Interviewer: The target is a TNFR-Cys domain-containing protein from unclassified Ophiocordyceps, a genus of insect-infecting fungi, and the sequence may be one domain of it: MIKSLVLLAATATQALSCSPFPCPASYGSCNKCIQHSGRTFALSRSLCGDYSESKCQRVYSGGSGLCADGCNLCICTAHGLATTEKRCLAYNYGECVRRRGLGLWDCGNGKCTCTECGIGFAV
The binder is a minibinder of 63 residues, and it starts as: QFLEKEEDEGIEYFKLENSKGNYILVEMVRDENGKWKLESIRDRDRSEKVIESFIELVEAALQ

The two are predicted to dock like this:
Amino acid sequence: MIKSLVLLAATATQALSCSPFPCPASYGSCNKCIQHSGRTFALSRSLCGDYSESKCQRVYSGGSGLCADGCNLCICTAHGLATTEKRCLAYNYGECVRRRGLGLWDCGNGKCTCTECGIGFAV
Amino acid sequence: QFLEKEEDEGIEYFKLENSKGNYILVEMVRDENGKWKLESIRDRDRSEKVIESFIELVEAALQ
């Protein structure tokens, strides 16, 4: 996969560059975020510490949604995170775009998009 | 759709894991109001007391 082109003057990387930065504190700054199409997306869904249902609900809007692995369901409970146990395929950008398209798609109670860095979870 | 089809006898199981890393495997379903509820428990290798403690926690969490 070609790296994004931020250095296009000297290289071929383009607006598809993966330049992650810490996510907002409300989502959890241990996670990495990117700008994509004028919006901020998280590349991971860590709770950044001990579990609490309120932290979980800030990451998983509405209390449940797609796990960071891209195929399992995650559910916030008072006592922990419940997840399905599907064996997920490794992330592939081209396959993501083929199945989902280039725009936003529903990923539980939130929106997701395919990026070169992985699935982006709208923050 | 965020939940991909799986072929495991048509039953999808969840791992419920607490902050200590202990877990059980459960089937969760949505009721008619869209709320999650516990349908069944797959992992019967654990003692009945351990399973009961997790069920109580799950049911409290799903209220």
Where do the two meet?

Designer: Mostly along the binder's first strand. Its Phe14 rests against the target's Leu73, Ile75, Thr83 and Thr84, and its Leu16 covers the target's Gly80 and Ala82. Binder Lys15 and Glu17 pair backbone to backbone with target Thr83 and Leu81, and Lys15 also forms a salt bridge with target Glu85. Around that strand, binder Ser19 touches target Tyr51, Trp36 reaches Leu73 and Ile75, and Leu57, on the helix, meets His79. All of this is computed: no laboratory affinity measurement backs the structures or the outcomes we discuss, so both are predictions.

Interviewer: Take the double mutant E17H/L25K first. How does it fare against the target compared with the working design?

Designer: It is predicted to fare worse, so the starting sequence stays. Glu17 is on the first strand, where its backbone bonds to the backbone of target Leu81. Leu25, on the second strand, has no steady contact with the target. The mutant's pose is too uncertain to show what replaces them. The contacts don't explain the drop, and with two substitutions made together, neither can be blamed alone.

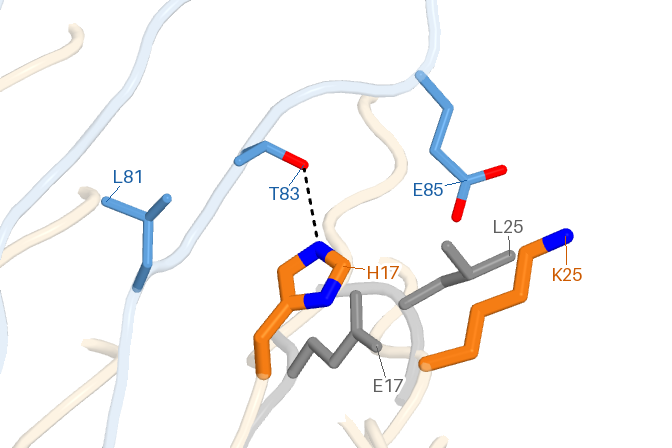
E17H/L25K in close-up, with the old side chains in gray, the new ones in orange, and target residues Leu81, Thr83 and Glu85 in blue. Each close-up shows one of several predicted models, with close polar atoms joined by dashes; the discussion ignores those that don't recur across predictions.

Interviewer: Next is E6Q, in the loop before the first strand. Does it push the binder's affinity up or down?

Designer: Down, according to the prediction, and Glu6 is kept. The substitution removes a negative charge but keeps nearly the same size. Glu6 has no steady partner on the target, and the mutant's own placement can't be trusted, so the contacts give no reason for the loss.

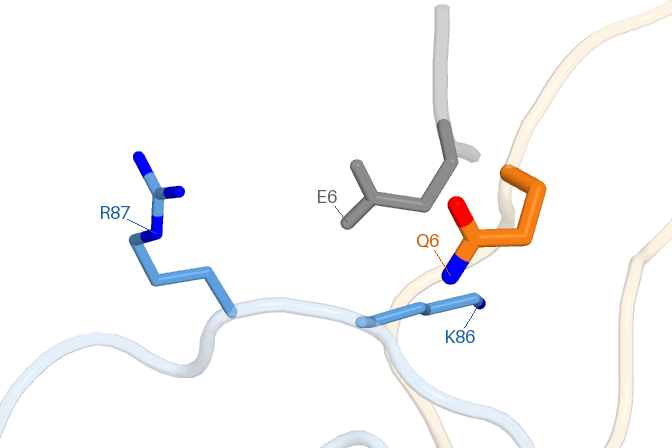
E6Q laid onto the earlier design's pose, with target residues Lys86 and Arg87.

Interviewer: Would A61H, near the end of the helix, be a gain or a loss for binding?

Designer: A loss, by prediction, and Ala61 stays. This small residue makes no steady contact in the working design. Histidine is larger and more polar, which may suit a spot near the target's Ile75 poorly. That is only an inference, because the model doesn't settle on a pose for the mutant.

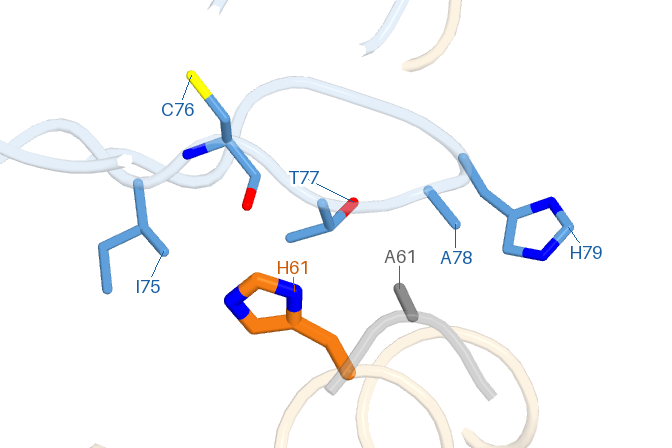
A61H in close-up, with target residues Ile75, Cys76, Thr77, Ala78 and His79.

Interviewer: How does D43K, at the end of the third strand, compare with the working design?

Designer: Far better, on the prediction, so D43K is carried forward. Yet residue 43 has no steady contact with the target, either as aspartate or as lysine. What changes is the pose. Binder Phe14 gives up Leu73, Ile75 and Thr83. In exchange, binder Leu3 reaches target Gly70, Val50 meets His79, and the side chain of Arg46 hydrogen-bonds to the backbone of His79. The benefit may come through this new placement, but the contacts don't show how reversing the charge at 43 would cause it.

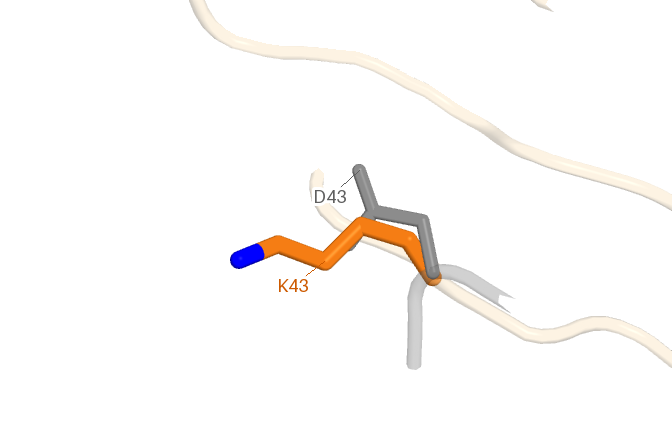
D43K in close-up, with the old binder laid onto the new pose and no target residue near enough to draw.

Interviewer: With D43K in place, E12D/K15H changes two neighbors on the first strand. Is the affinity expected to go up or down?

Designer: Down, and by a lot, so both original residues stay. In the working design, Glu12 forms a salt bridge with target Lys86. Lys15 forms one with target Glu85, besides its backbone bond to Thr83. Aspartate keeps the charge of Glu12 on a shorter side chain, while histidine is a weaker positive partner than lysine. Weakened charge pairing is a plausible cause, but the mutant has no reliable pose and the two substitutions can't be separated.

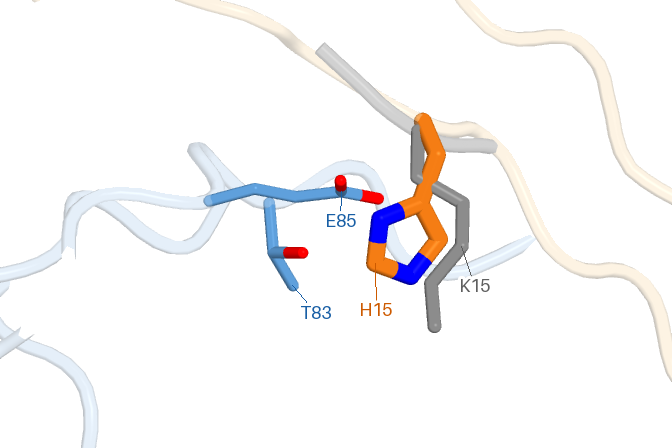
The K15H part of the double mutant, with target residues Thr83 and Glu85.

Interviewer: Would E7D, back in the leading loop, be a gain or a loss?

Designer: Neither one, by prediction, and the working design keeps Glu7. The charge is unchanged and the side chain only a little shorter, which fits a level result. Residue 7 has no steady contact before or after. Elsewhere, binder Phe54 loses its touch on target Ala82, apparently without cost.

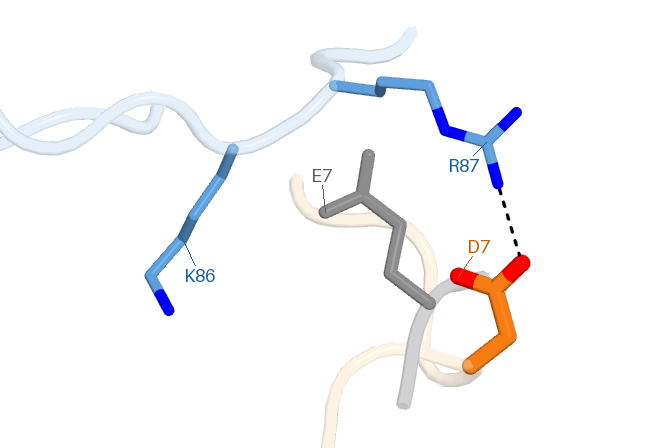
E7D in close-up, with target residues Lys86 and Arg87.

Interviewer: And Y13W, one large aromatic for another on the first strand?

Designer: It is predicted to fare about equally, so Tyr13 stays. The backbone bond between residue 13 and target Glu85 survives. Tyrosine's side-chain contact with Glu85 is lost, while binder Ser19 gains a hydrogen bond to the backbone of target Tyr51. The loss and the gain may offset each other.

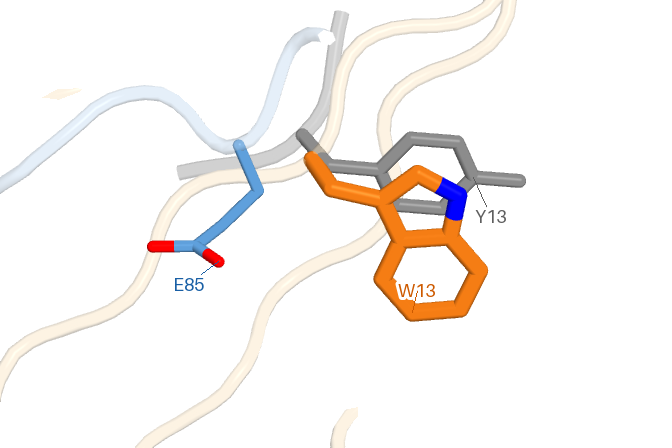
Y13W in close-up, with target residue Glu85.

Interviewer: Q1M puts a greasier side chain at the very start of the chain. Up or down?

Designer: Neither direction, it seems from the prediction, and Gln1 is kept. Glutamine only grazes the target's Leu66, Gly70 and Cys71. Methionine makes similarly light contact with Cys71, Asn72, Leu73 and Lys86. Binder Leu3 loses Gly70 and Phe54 loses Ala82, but the result holds level. This end of the binder seems to have little say here.

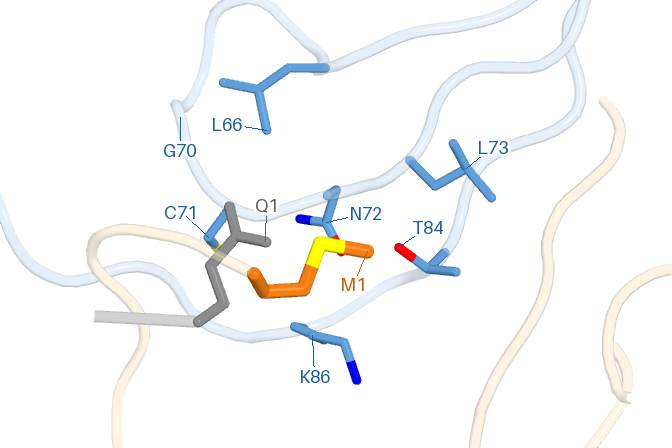
Q1M in close-up, with target residues Leu66, Gly70, Cys71, Asn72, Leu73, Thr84 and Lys86.

Interviewer: What about F54I on the helix, a gain or a loss?

Designer: A large loss, by prediction, so Phe54 stays. Its ring rests on target Ala82 in the working design. Isoleucine is also hydrophobic, but smaller and without the ring, and the mutant's pose can't be relied on. The Ala82 contact can't be the whole story, since E7D and Q1M lose it and still hold level. The ring may matter for another reason, which the contacts don't reveal.

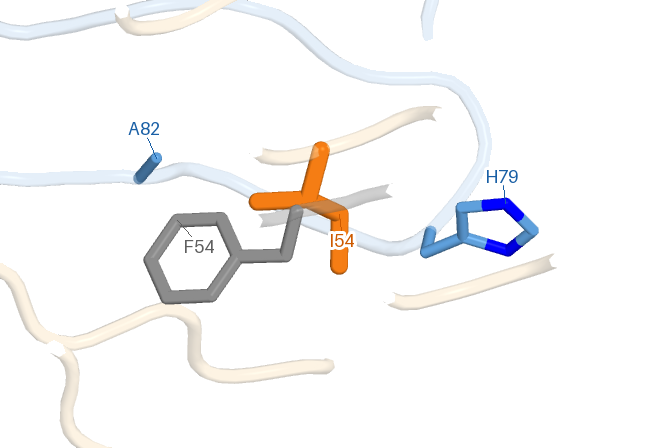
F54I in close-up, with target residues His79 and Ala82.

Interviewer: How does R46L fare, in the loop before the helix?

Designer: It is predicted to fare worse, and Arg46 is retained. The arginine side chain hydrogen-bonds to the backbone of target His79. Leucine's side chain can't form a hydrogen bond, and it finds no steady contact of its own. Losing that bond is the likely reason.

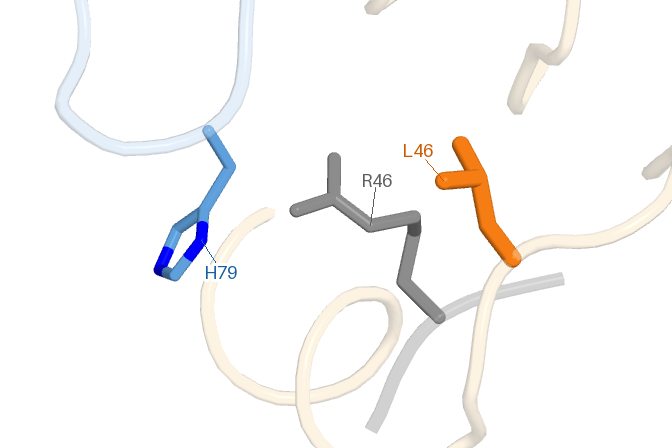
R46L in close-up, with target residue His79.

Interviewer: Q1H/K15L returns to two positions we have already touched. Does affinity rise or fall?

Designer: It falls far, according to the prediction, and neither substitution is kept. Gln1 makes only light contact, whereas Lys15 has its salt bridge with target Glu85 and its backbone bond to Thr83. Leucine has no charge to offer Glu85, which may explain the fall. No dependable pose is available to check that, and Q1H changes at the same time, so the blame can't be assigned for certain.

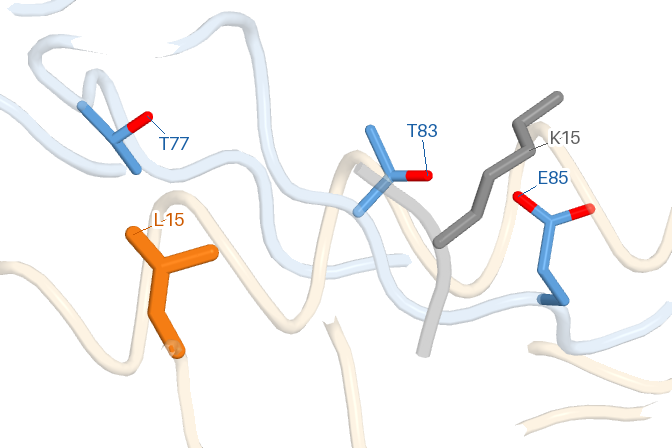
The K15L part of the double mutant, laid onto the earlier design's pose, with target residues Thr77, Thr83 and Glu85.

Interviewer: Y13F/Y23F removes a hydroxyl from each of two tyrosines, on the first and second strands. Gain or loss?

Designer: A gain, by prediction, and both substitutions join the working design. Phe13 keeps both the backbone bond and the side-chain contact with target Glu85. Residue 23 has no steady target contact before or after. Binder Ser19 gains a hydrogen bond to the backbone of target Tyr51, while Leu3 lets go of Gly70. The Ser19 bond can't explain the gain alone, because Y13W gains it too and only holds level. Nor can the credit be divided between the two substitutions.

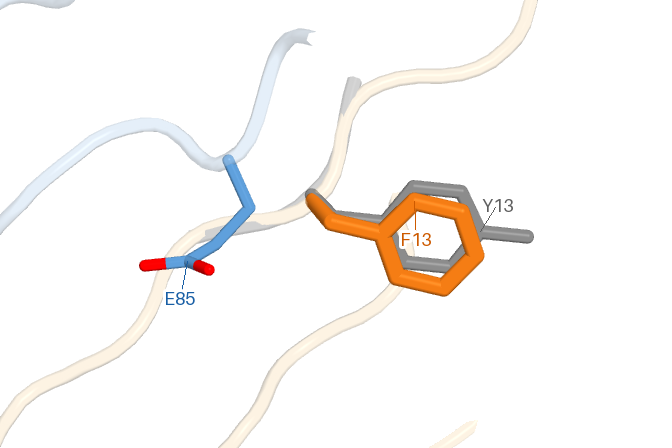
The Y13F part of the double mutant, with target residue Glu85.

Interviewer: How does K5H, in the leading loop, compare with this updated design?

Designer: About equally, on the prediction, so Lys5 stays. Lysine has only a light touch on target Arg99, while histidine settles against Cys71 and Lys86. Nearby, binder Phe2 reaches Leu66 and Cys107, and Leu3 pairs with Gly70 through the backbone. These extra contacts bring no predicted benefit, a reminder that counting contacts is not the same as ranking designs.

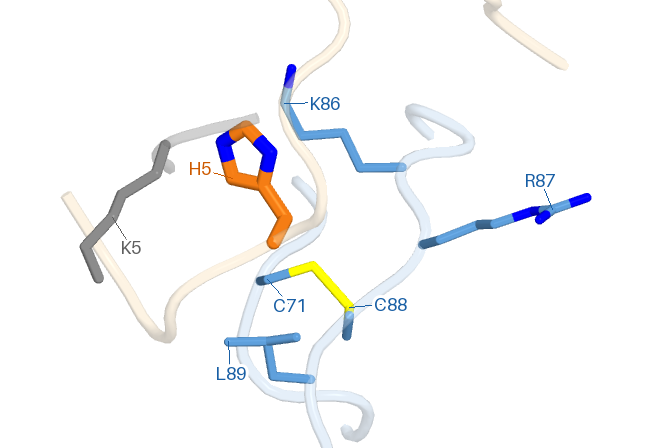
K5H in close-up, with the old binder laid onto the new pose and target residues Cys71, Lys86, Arg87, Cys88 and Leu89.

Interviewer: F2M/E12Y changes the loop and the first strand together. Up or down?

Designer: Down, and far, in the prediction, so Phe2 and Glu12 remain. Tyr12 still touches target Lys86, but it is neutral and can't replace glutamate's salt bridge. That is a likely contributor. Met2 adds only a faint contact with Arg100, where Phe2 had nothing steady. The pose also shifts: binder Leu3 gains Leu73, and Ser19 loses its bond to Tyr51. The two substitutions can't be told apart.

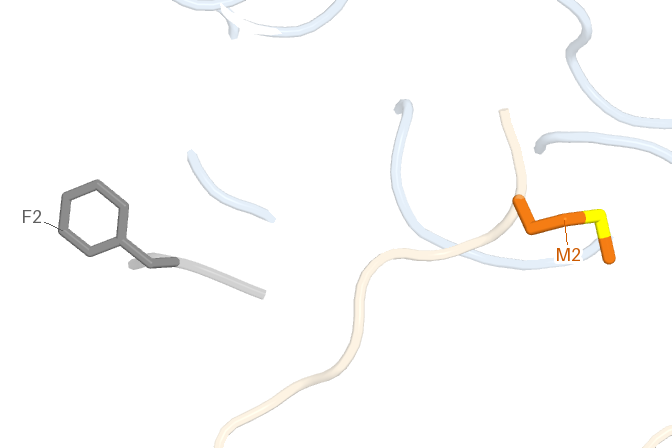
The F2M part of the double mutant, with the old binder laid onto the new pose and no target residue near enough to draw.

Interviewer: Residue 61 comes up again, now as A61L. Gain or loss?

Designer: A gain, by prediction, and A61L is carried forward. Alanine has no steady contact, whereas leucine reaches target Ile75. Pairing one hydrophobic side chain with another is a reasonable explanation, even though binder Leu16 loses its contact with Leu81.

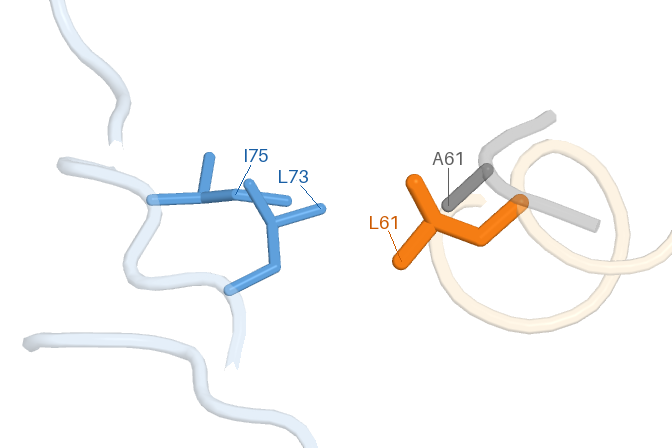
A61L in close-up, with target residues Leu73 and Ile75.

Interviewer: E6Q also returns, this time on the improved background. How does it fare?

Designer: About equally, by prediction, so Glu6 stays. Residue 6 still has no steady contact, though binder Phe2 picks up Gly70 and Ile119. The same substitution is predicted to be worse in the starting design, so its effect seems to depend on the background. The contacts don't say why.

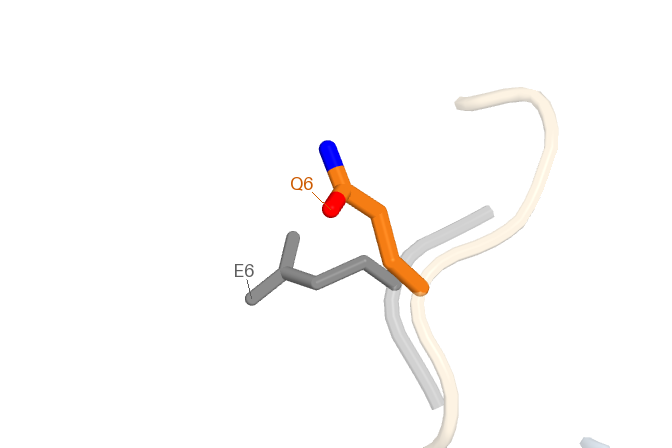
E6Q in close-up on the later design, with no target residue near enough to draw.

Interviewer: Which sequence is the overall best, then?

Designer: The one carrying Y13F/Y23F/D43K/A61L, predicted to bind far better than the start: QFLEKEEDEGIEFFKLENSKGNFILVEMVRDENGKWKLESIRKRDRSEKVIESFIELVEALLQ

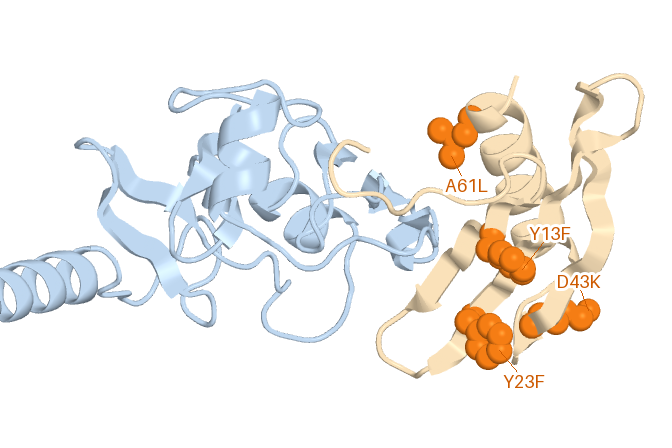
The whole final complex, with the target in pale blue, the binder in pale orange, and the side chains that differ from the start as orange spheres.

Interviewer: What does this target want from a binder?

Designer: The predictions favor a first strand that pairs by backbone with target Leu81, Thr83 and Glu85. On that strand, position 12 favors glutamate, facing Lys86, and position 15 favors lysine, near Glu85. Every change tried at either is predicted to be far worse, though always alongside another substitution. Position 13 accepts aromatics: tryptophan holds level, and phenylalanine is part of a winning pair. Leu16 covers the strand at Gly80 and Ala82.

On the helix, position 61 favors a hydrophobic side chain that reaches Ile75, with leucine predicted better and histidine worse, each in its own background. Position 54 favors phenylalanine over isoleucine. Just before the helix, position 46 favors a side chain that can hydrogen-bond to the backbone of His79, as arginine does and leucine can't.

The leading loop is more forgiving at positions 1, 5 and 7, where single substitutions hold level. In the final model, its Glu4 and Glu7 form salt bridges with target Lys86 and Arg87, and Phe2 sits among Cys96, Arg99, Arg100 and Trp105. Those loop contacts vary between models, so they deserve less confidence.

What to avoid is removing the charges at 12 and 15, or the hydrogen-bonding side chain at 46. It is also unwise to dismiss positions that don't touch the target: D43K gives a large predicted gain without any direct contact.